# Designing a nanobody against an HD domain-containing protein

Our target is an HD domain-containing protein from Bacillales: MFPDEEAMDDIIYVASVFHDVTKGIEPYQETGSVLVKSLLKDECSQEQLEFISDIIALHNIRNHEELPYYIKLVQDADMLDHFGTMEIWMKFLNSAHGEEHVLEAVQFWESEEYNSYLKKSRGQLNYDRSKSIFDAKLKFEQQFQERFKAECNGEVDFN

Our starting nanobody, numbered sequentially along its chain: QVQLVESGGGSVQAGGSLRLSCAASGYTLGNYAIGWFRQAPGKEREGVAALSGYFGTTYYADSVKGRFTVSLDNAKNTVYLQMNSLKPEDTALYYCAAVLLYRAPLGDIEDYDYWGQGTQVTVSA

In silico complex, binder last:
């Protein structure tokens, strides 16, 4: 028996919060499912725990088979969390680990491969509302990237 | 343009180890998801192991978990597949593949844009 829509919204919210709890431990989707069941066993019913666990385990599966709407919502939320301010953060973190210079971030954002990644990512979103949120996040990224490039080149003027 | 060159293949007896290398030119692999795929004679190509240096994630097929390890050496711009406890069933042509910033699932062949030529691994009983 499915929970009502308010209970399902809570399940989706909790799964979205905990979907990456074991990132870096493999297989982290399955490990996260087990950890979430342990952490939340006194807060949720067994039925709720199984839904949350399934969402965490399955949210990265992108295939042509029809998936439940709540998995699609978590998939979109997970995708969107990597754009906007978070993309900027992750790029600089990645650059530090790879010992890249700052201008290499500009080259990365201007590359044809990055533009292809943006198009592919947008195309994988399940809902039009998610695509609108993506577009807004990307607009901010582009504004930041343009200013960052200008400042790296000393092109910012004062009056 | 990404160019990928595999090396490290060869023949080994069951229980032995091999380390495959995938070297890239012109690009920093830390910005890519790098996957190892294999194709045994008469079978479809399948995902074996992958990593994303950018997102900090890895993938292993169930058949290789605990035996194979994928890793990235940023200084050498090279991805390795350490294959331990090899079995005759691991005999295949092994390919590395790359795609910029791909998140998941890392084991899906259709998501990868760049491919190496492959390196043969043969495991005798």

Nothing here is measured at the bench; every structure and every effect on binding is a computed prediction.

## F55T and L101Y

We begin by turning the binder's Phe55, in CDR2, into threonine and Leu101, in CDR3, into tyrosine. The starting design has no reliable pose, so neither has known partners. Basically, the pair pushes predicted binding downward. The variant is also unplaced, leaving no contacts to explain why.

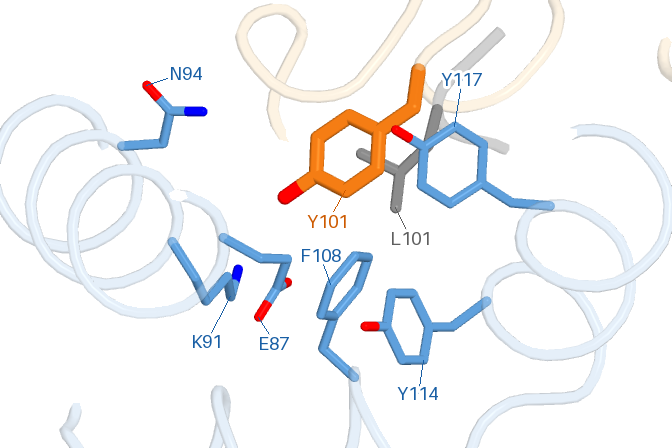
L101Y near target Phe108, Tyr114 and Tyr117, with the old side chain gray, the new one orange and target residues blue. Each close-up shows one of several predicted models, with close polar atoms joined by dashes; the text goes by what most predictions agree on, which may be fewer bonds.

## G53Q and L100F

From the same unplaced start, Gly53 in CDR2 becomes glutamine and Leu100 in CDR3 becomes phenylalanine. What this does to predicted binding is improve it greatly, giving us a new running best.

Now we have a pose. Gln53 hydrogen-bonds to target Asn94 and rests against His97, while Phe100 nestles among target Phe108, Glu113, Tyr114 and Tyr117. A ring plausibly suits that aromatic patch, though either mutation could contribute.

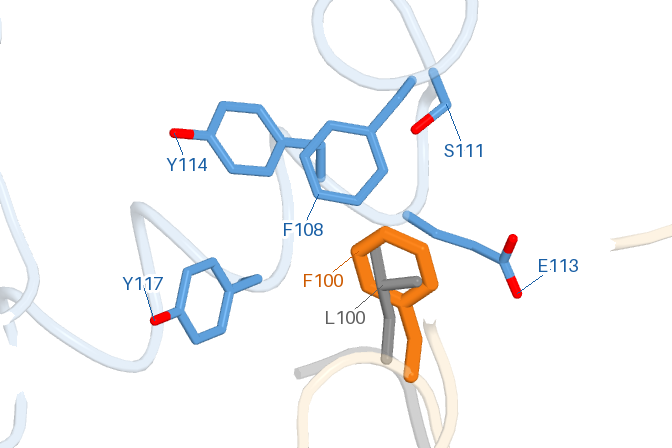
L100F among target Phe108, Glu113, Tyr114 and Tyr117.

## F55Y and Y59K

In CDR2, Phe55, which lies against target His82, Met90 and Tyr117, becomes tyrosine. Tyr59, with no regular partner, becomes lysine. Relative to the running best, this variant is predicted to bind worse.

Tyr55 trades packing on target Tyr117 for a hydrogen bond, and Lys59 reaches target Glu26. The hydroxyl may be a poor bargain in a largely nonpolar spot.

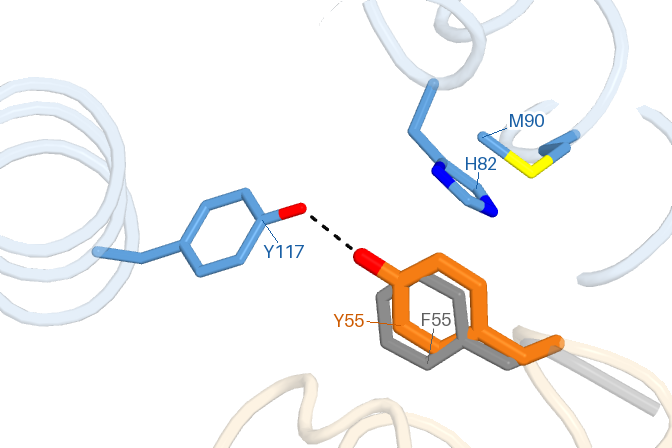
F55Y beside target His82, Met90 and Tyr117.

## Y27W and R103W

Here tryptophan replaces both Tyr27 in CDR1, which grazes target Phe108 and Glu113, and Arg103 in CDR3, which leans on target Met79 and His82. Basically, predicted binding goes nowhere, so we keep neither.

Trp103 retains both partners and adds target Arg62, and the binder's Pro105 meets target Asn60. Trp27 has no lasting contact. There seems to be room for bulk at 103, without evident reward.

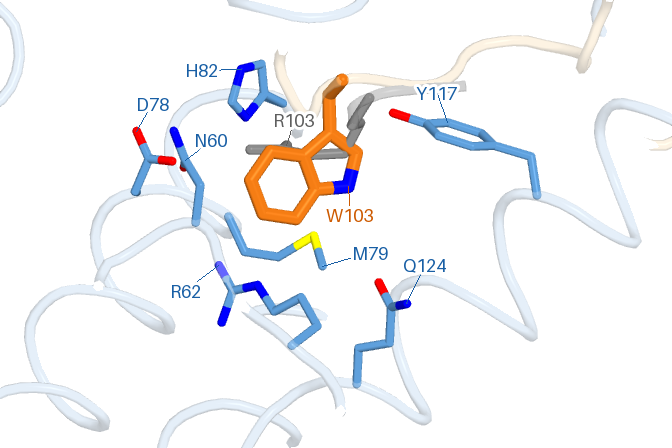
R103W near target Arg62, Met79 and His82.

## Y32N and L101W

Tyr32 in CDR1, which packs against and hydrogen-bonds to target Glu113, becomes asparagine. Leu101, seated on target Phe108, Tyr114 and Tyr117, becomes tryptophan. The effect on predicted binding is a large drop.

No dependable pose survives. Tryptophan may overcrowd leucine's site, or asparagine may be too short to replace tyrosine.

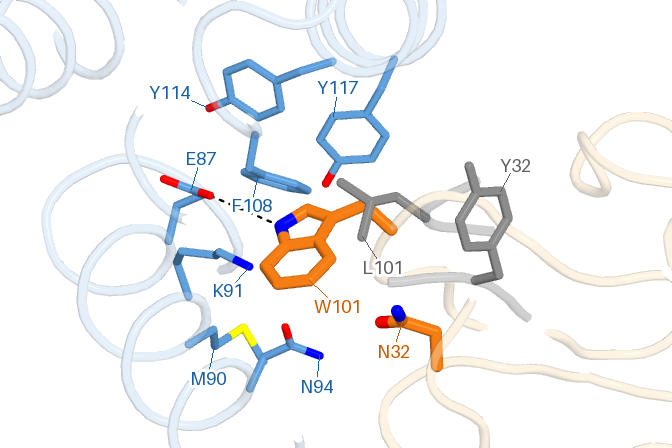
L101W and Y32N with target Phe108, Tyr114 and Tyr117.

## N31Q and Y32M

Asn31 in CDR1 hydrogen-bonds to target Lys91 and Asn94 and touches Phe108. It becomes glutamine, while Tyr32, Glu113's partner, becomes methionine. Against the running best, this variant is expected to bind less well.

Gln31 loses the Asn94 bond, perhaps by being one carbon too long. Met32 finds no steady partner. The binder's Tyr27 settles onto target Glu113, but the binder's Tyr114 loses its bond there.

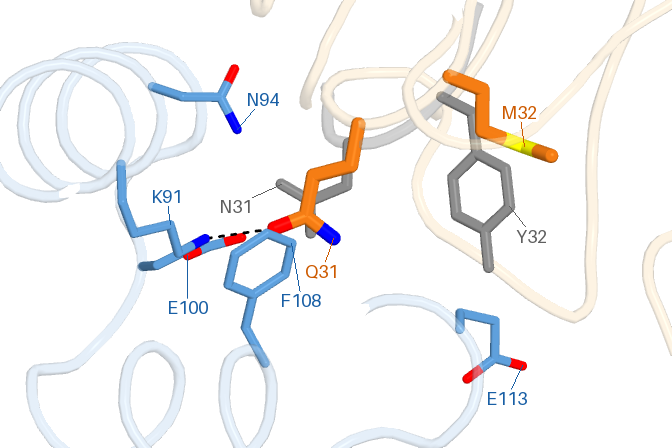
N31Q and Y32M near target Lys91, Asn94, Phe108 and Glu113.

## G30S and Y102F

Gly30 in CDR1, whose backbone hydrogen-bonds to target Asn94, becomes serine. Tyr102 in CDR3, with no stable contact, becomes phenylalanine. Basically, the pair leaves predicted binding where it is, and the running best stands.

Ser30 keeps the bond, which needs no side chain, and Phe102 only brushes target Arg62 and Lys120. Apparently little is gained or lost.

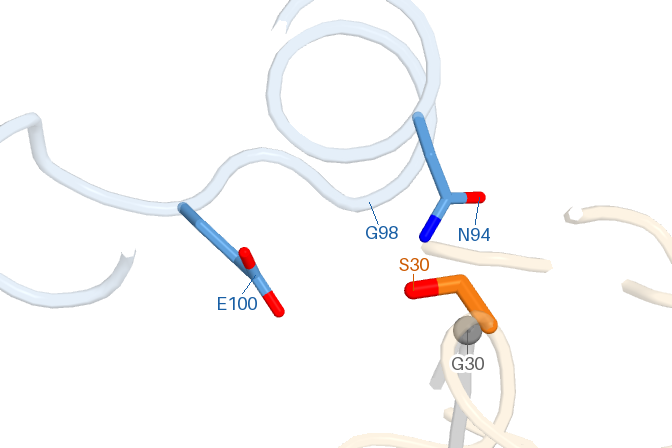
G30S near target Asn94, Gly98 and Glu100.

## F55Y and Y114F

Phe55, on target His82, Met90 and Tyr117, again becomes tyrosine. The binder's Tyr114 in CDR3, hydrogen-bonded to target Glu113, becomes phenylalanine. What this does to predicted binding is reduce it.

Tyr55 bonds to target Tyr117 but now packs only against His82. Phe114, lacking a hydroxyl, lets go of Glu113, and the binder's Tyr32 does too. Both F55Y variants fall behind, hinting that position 55 prefers a plain ring, though neither isolates it.

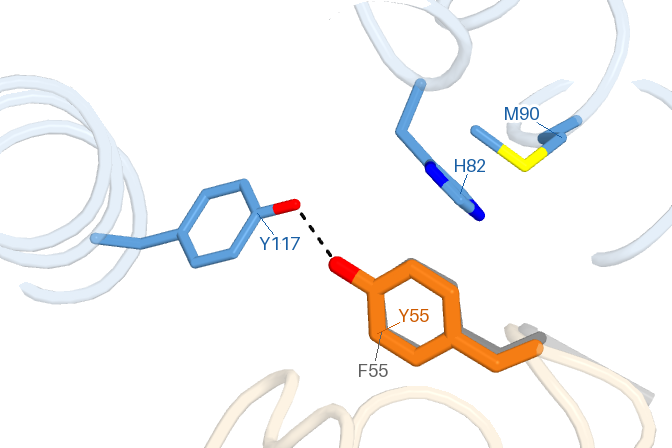
F55Y with target His82, Met90 and Tyr117.

## Y54L and A104Y

Tyr54 in CDR2 hydrogen-bonds to target Glu87 and lies along Met90, Lys91 and Asn94. It becomes leucine, and Ala104 in CDR3, which has no regular partner, becomes tyrosine. Relative to the running best, this variant is predicted to bind far worse.

The pose becomes unreliable. Leucine offers neither tyrosine's flat face nor its hydroxyl, although added bulk at 104 could also be responsible.

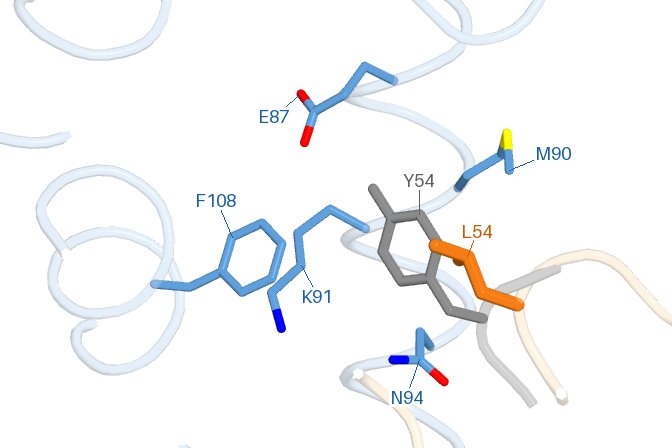
Y54L beside target Glu87, Met90, Lys91 and Asn94.

## Y59W and G107S

Tyr59 becomes tryptophan and Gly107 in CDR3 becomes serine; neither old residue holds the target steadily. Basically, predicted binding doesn't move, and neither mutation is kept.

Trp59 rests on target Glu26 and makes a backbone hydrogen bond with it, while Ser107 stays unengaged. These extra contacts seem to matter little.

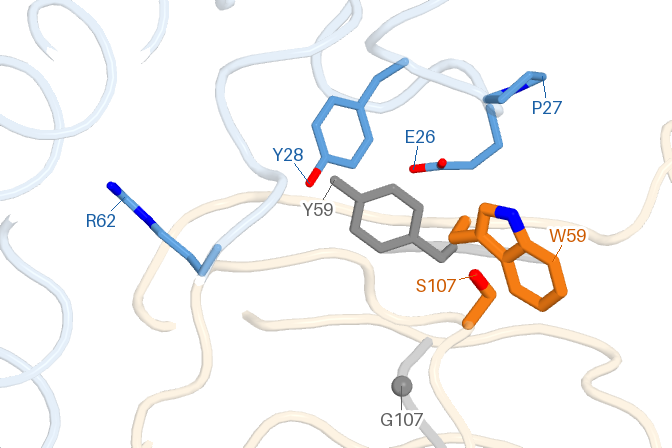
Y59W and G107S with target Glu26, Pro27 and Tyr28.

## Y54E and Y102L

Now Tyr54, with its hold on target Glu87, Met90, Lys91 and Asn94, becomes glutamate, and the unengaged Tyr102 becomes leucine. The predicted result is a steep loss of binding.

Glu54 abandons those partners for a salt bridge with target Lys23, and Leu102 remains idle. The binder's Asn31 and Gln53 lose their bonds to target Asn94, and Phe55 leaves target Tyr117. Taken with Y54L, this suggests Tyr54 anchors its neighbours.

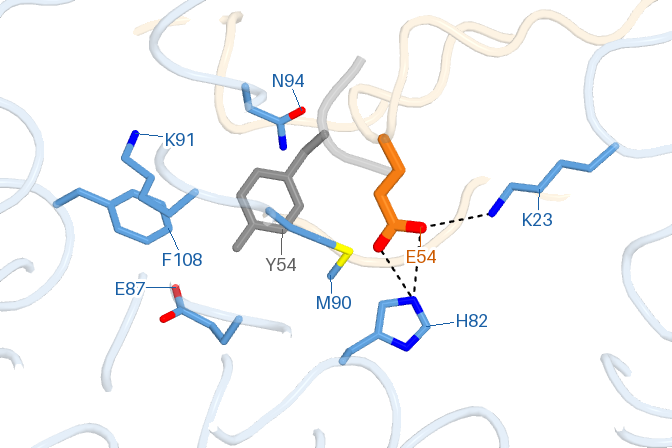
Y54E with target Lys23, Glu87, Met90, Lys91 and Asn94.

## D111E and Y114K

In CDR3, Asp111, which has no consistent partner, becomes glutamate. The binder's Tyr114, bonded to target Glu113, becomes lysine. This variant is predicted to bind better than the running best, and takes its place.

Glu111 forms a salt bridge with target Lys120, and Lys114 forms one with target Glu113. Each meets an opposite charge, and glutamate's extra carbon plausibly supplies the reach that aspartate lacks.

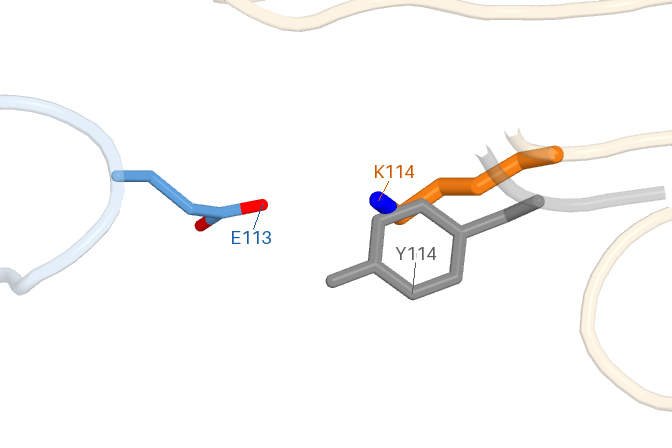
Y114K beside target Glu113.

## Y59H and L101D

Tyr59, now skimming target Asn60, becomes histidine. Leu101, on target Phe108, Tyr114 and Tyr117, becomes aspartate. Basically, this pushes predicted binding sharply downward.

Yet contacts appear: Asp101 pairs with target Arg62 and Lys120, His59 engages target Glu26 and Tyr28, and the binder's Tyr54 and Tyr102 gain partners. But position 101 leaves the aromatic patch, and the binder's Gly30, Tyr32 and Arg103 lose hydrogen bonds. Salt bridges seem a poor substitute for that nonpolar packing.

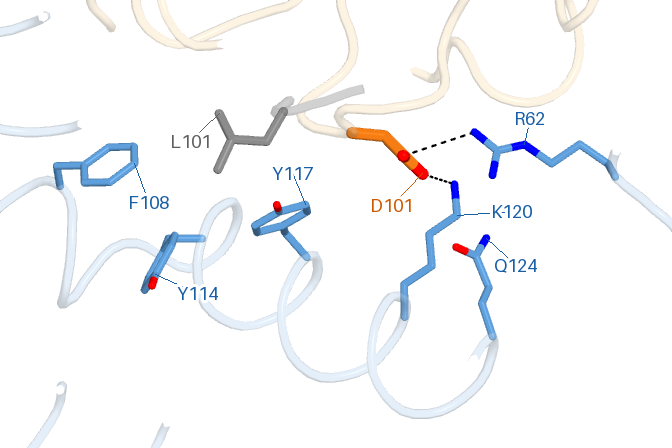
L101D with target Arg62, Phe108, Tyr114, Tyr117 and Lys120.

## Y32K and E111D

Tyr32, bonded to target Glu113, becomes lysine, and Glu111, paired with target Lys120, returns to aspartate. What this variant does to predicted binding is reduce it greatly.

Neither new residue holds a partner. The binder's Gly30, Phe55 and Arg103 also lose contacts with target Asn94, Met90 and His82, respectively. Aspartate again looks too short, but Lys32 may share the blame.

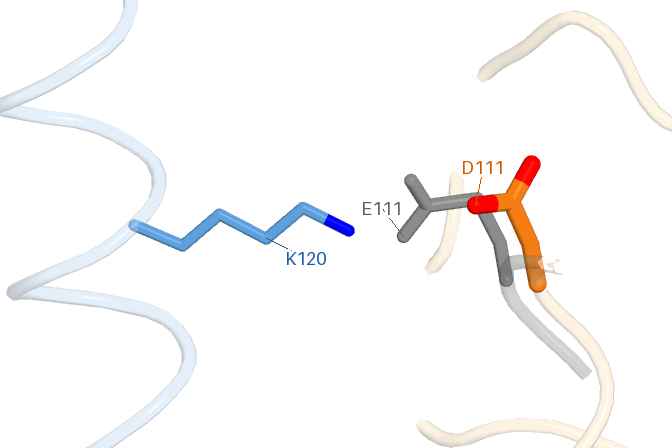
E111D near target Lys120.

## G30L and Y59D

Gly30, with its backbone bond to target Asn94, becomes leucine. Tyr59, just touching target Asn60, becomes aspartate. Relative to the running best, this variant is expected to bind better, so both mutations go forward.

Leu30 packs against target Asn94, Gly98 and Glu100, and the framework's Asn74 bonds to the backbone of target His97. Asp59 merely grazes target Glu26. The binder's Tyr32 loses its Glu113 bond, and Gln53 releases target Asn94 and His97. Leucine's packing may outweigh those losses, though it isn't tested alone.

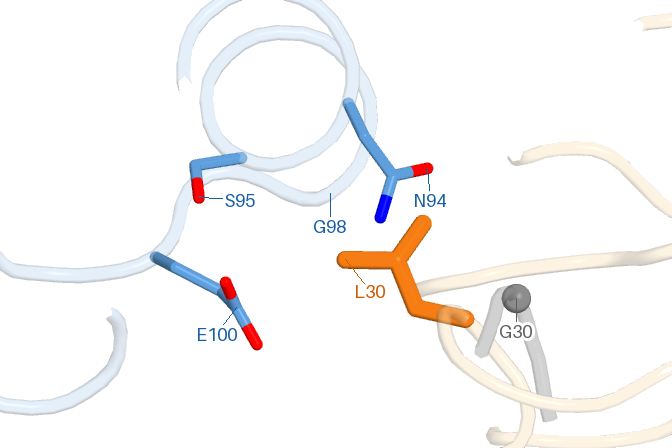
G30L against target Asn94, Gly98 and Glu100.

## L30G and F100I

Leu30, on target Asn94, Gly98 and Glu100, reverts to glycine. Phe100, among target Phe108, Glu113, Tyr114 and Tyr117, becomes isoleucine. Basically, predicted binding plunges.

Ile100 keeps only Glu113. The binder's Gly30, Tyr32 and Gln53 recover their hydrogen bonds and Thr28 adds one, but Asn74 disengages and Tyr54 slips off target Lys91. Hydrogen bonds apparently cannot repay the lost packing.

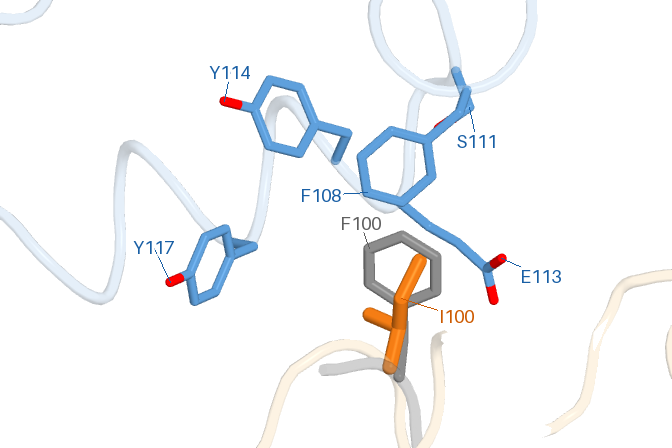
F100I with target Phe108, Glu113, Tyr114 and Tyr117.

## L30P and F100I

From those same contacts, Leu30 becomes proline and Phe100 again becomes isoleucine. The effect on predicted binding is a severe decline.

This time there is no trustworthy pose. Proline restricts the backbone and may distort CDR1, compounding the loss of the ring at 100.

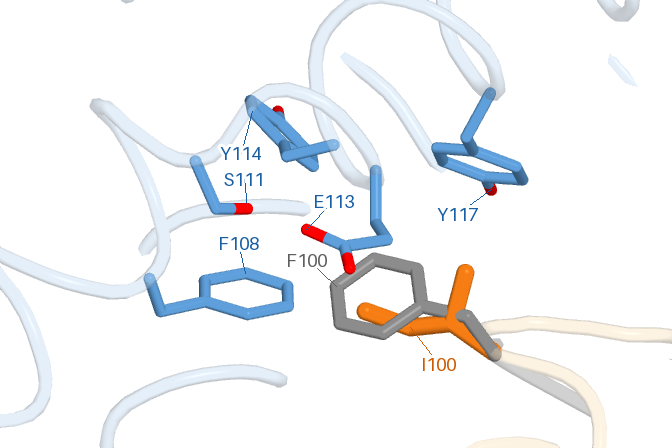
F100I near target Phe108, Tyr114 and Tyr117.

## F100L and Y102N

Phe100, in its aromatic patch, returns to leucine, and Tyr102, brushing target Lys120, becomes asparagine. Relative to the running best, this variant is predicted to bind much worse.

Asn102 brushes Lys120 just as before, while Leu100 retains only target Glu113. That points to position 100, where neither aliphatic replacement reaches the three target rings.

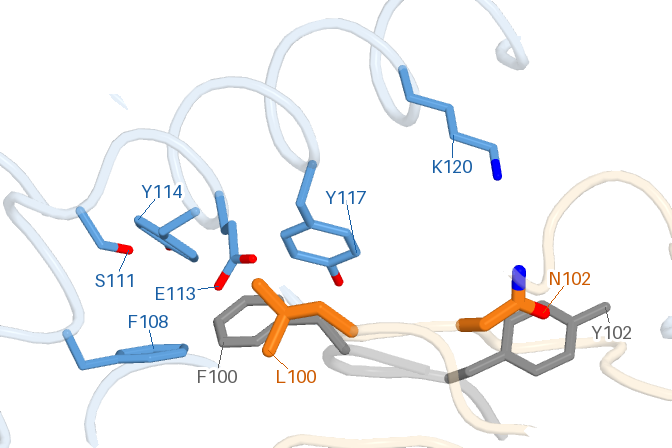
F100L and Y102N with target Phe108, Glu113, Tyr114, Tyr117 and Lys120.

## What this target wants

Our overall best carries G30L, G53Q, Y59D, L100F, D111E and Y114K: QVQLVESGGGSVQAGGSLRLSCAASGYTLLNYAIGWFRQAPGKEREGVAALSQYFGTTDYADSVKGRFTVSLDNAKNTVYLQMNSLKPEDTALYYCAAVFLYRAPLGDIEEYDKWGQGTQVTVSA

It is predicted to bind far better than the start, with moderate confidence in its interface.

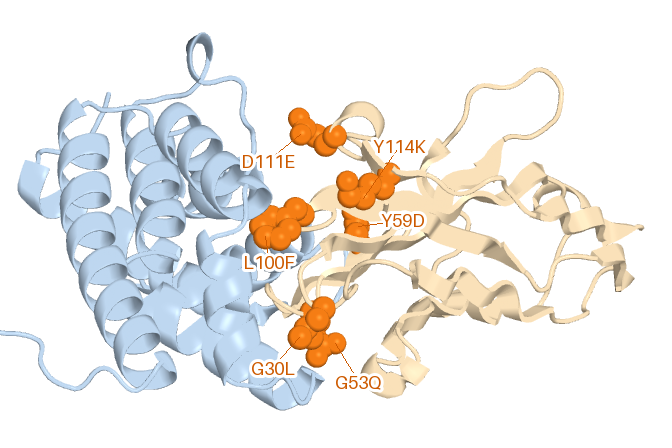
The final complex, with the target pale blue, the binder pale orange and side chains that differ from the start as orange spheres.

Mutations come in pairs, so individual preferences are inferences. The predictions favor a nonpolar core: Phe100 and Leu101 on target Phe108, Tyr114 and Tyr117, with Phe55 on target His82, Met90 and Tyr117. They favor Tyr54, whose ring covers target Met90, Lys91 and Asn94 and whose hydroxyl suits Glu87. Nearby, a short amide at 31 bonds to target Lys91 and Asn94, leucine at 30 adds packing, and the framework's Asn74 holds target His97.

Around this core, they favor complementary charges with enough reach, notably Glu111 for target Lys120. Lys114 arrives with Glu111, but its salt bridge is not among the final contacts. Arg103 pairs with target Asp78 and bonds to His82, although tryptophan there appears tolerated.

The predictions argue against removing the ring at 54 or 100, adding a hydroxyl at 55, or putting bulk or charge at 101. Above all, they disfavor giving up core packing for a new hydrogen bond or salt bridge.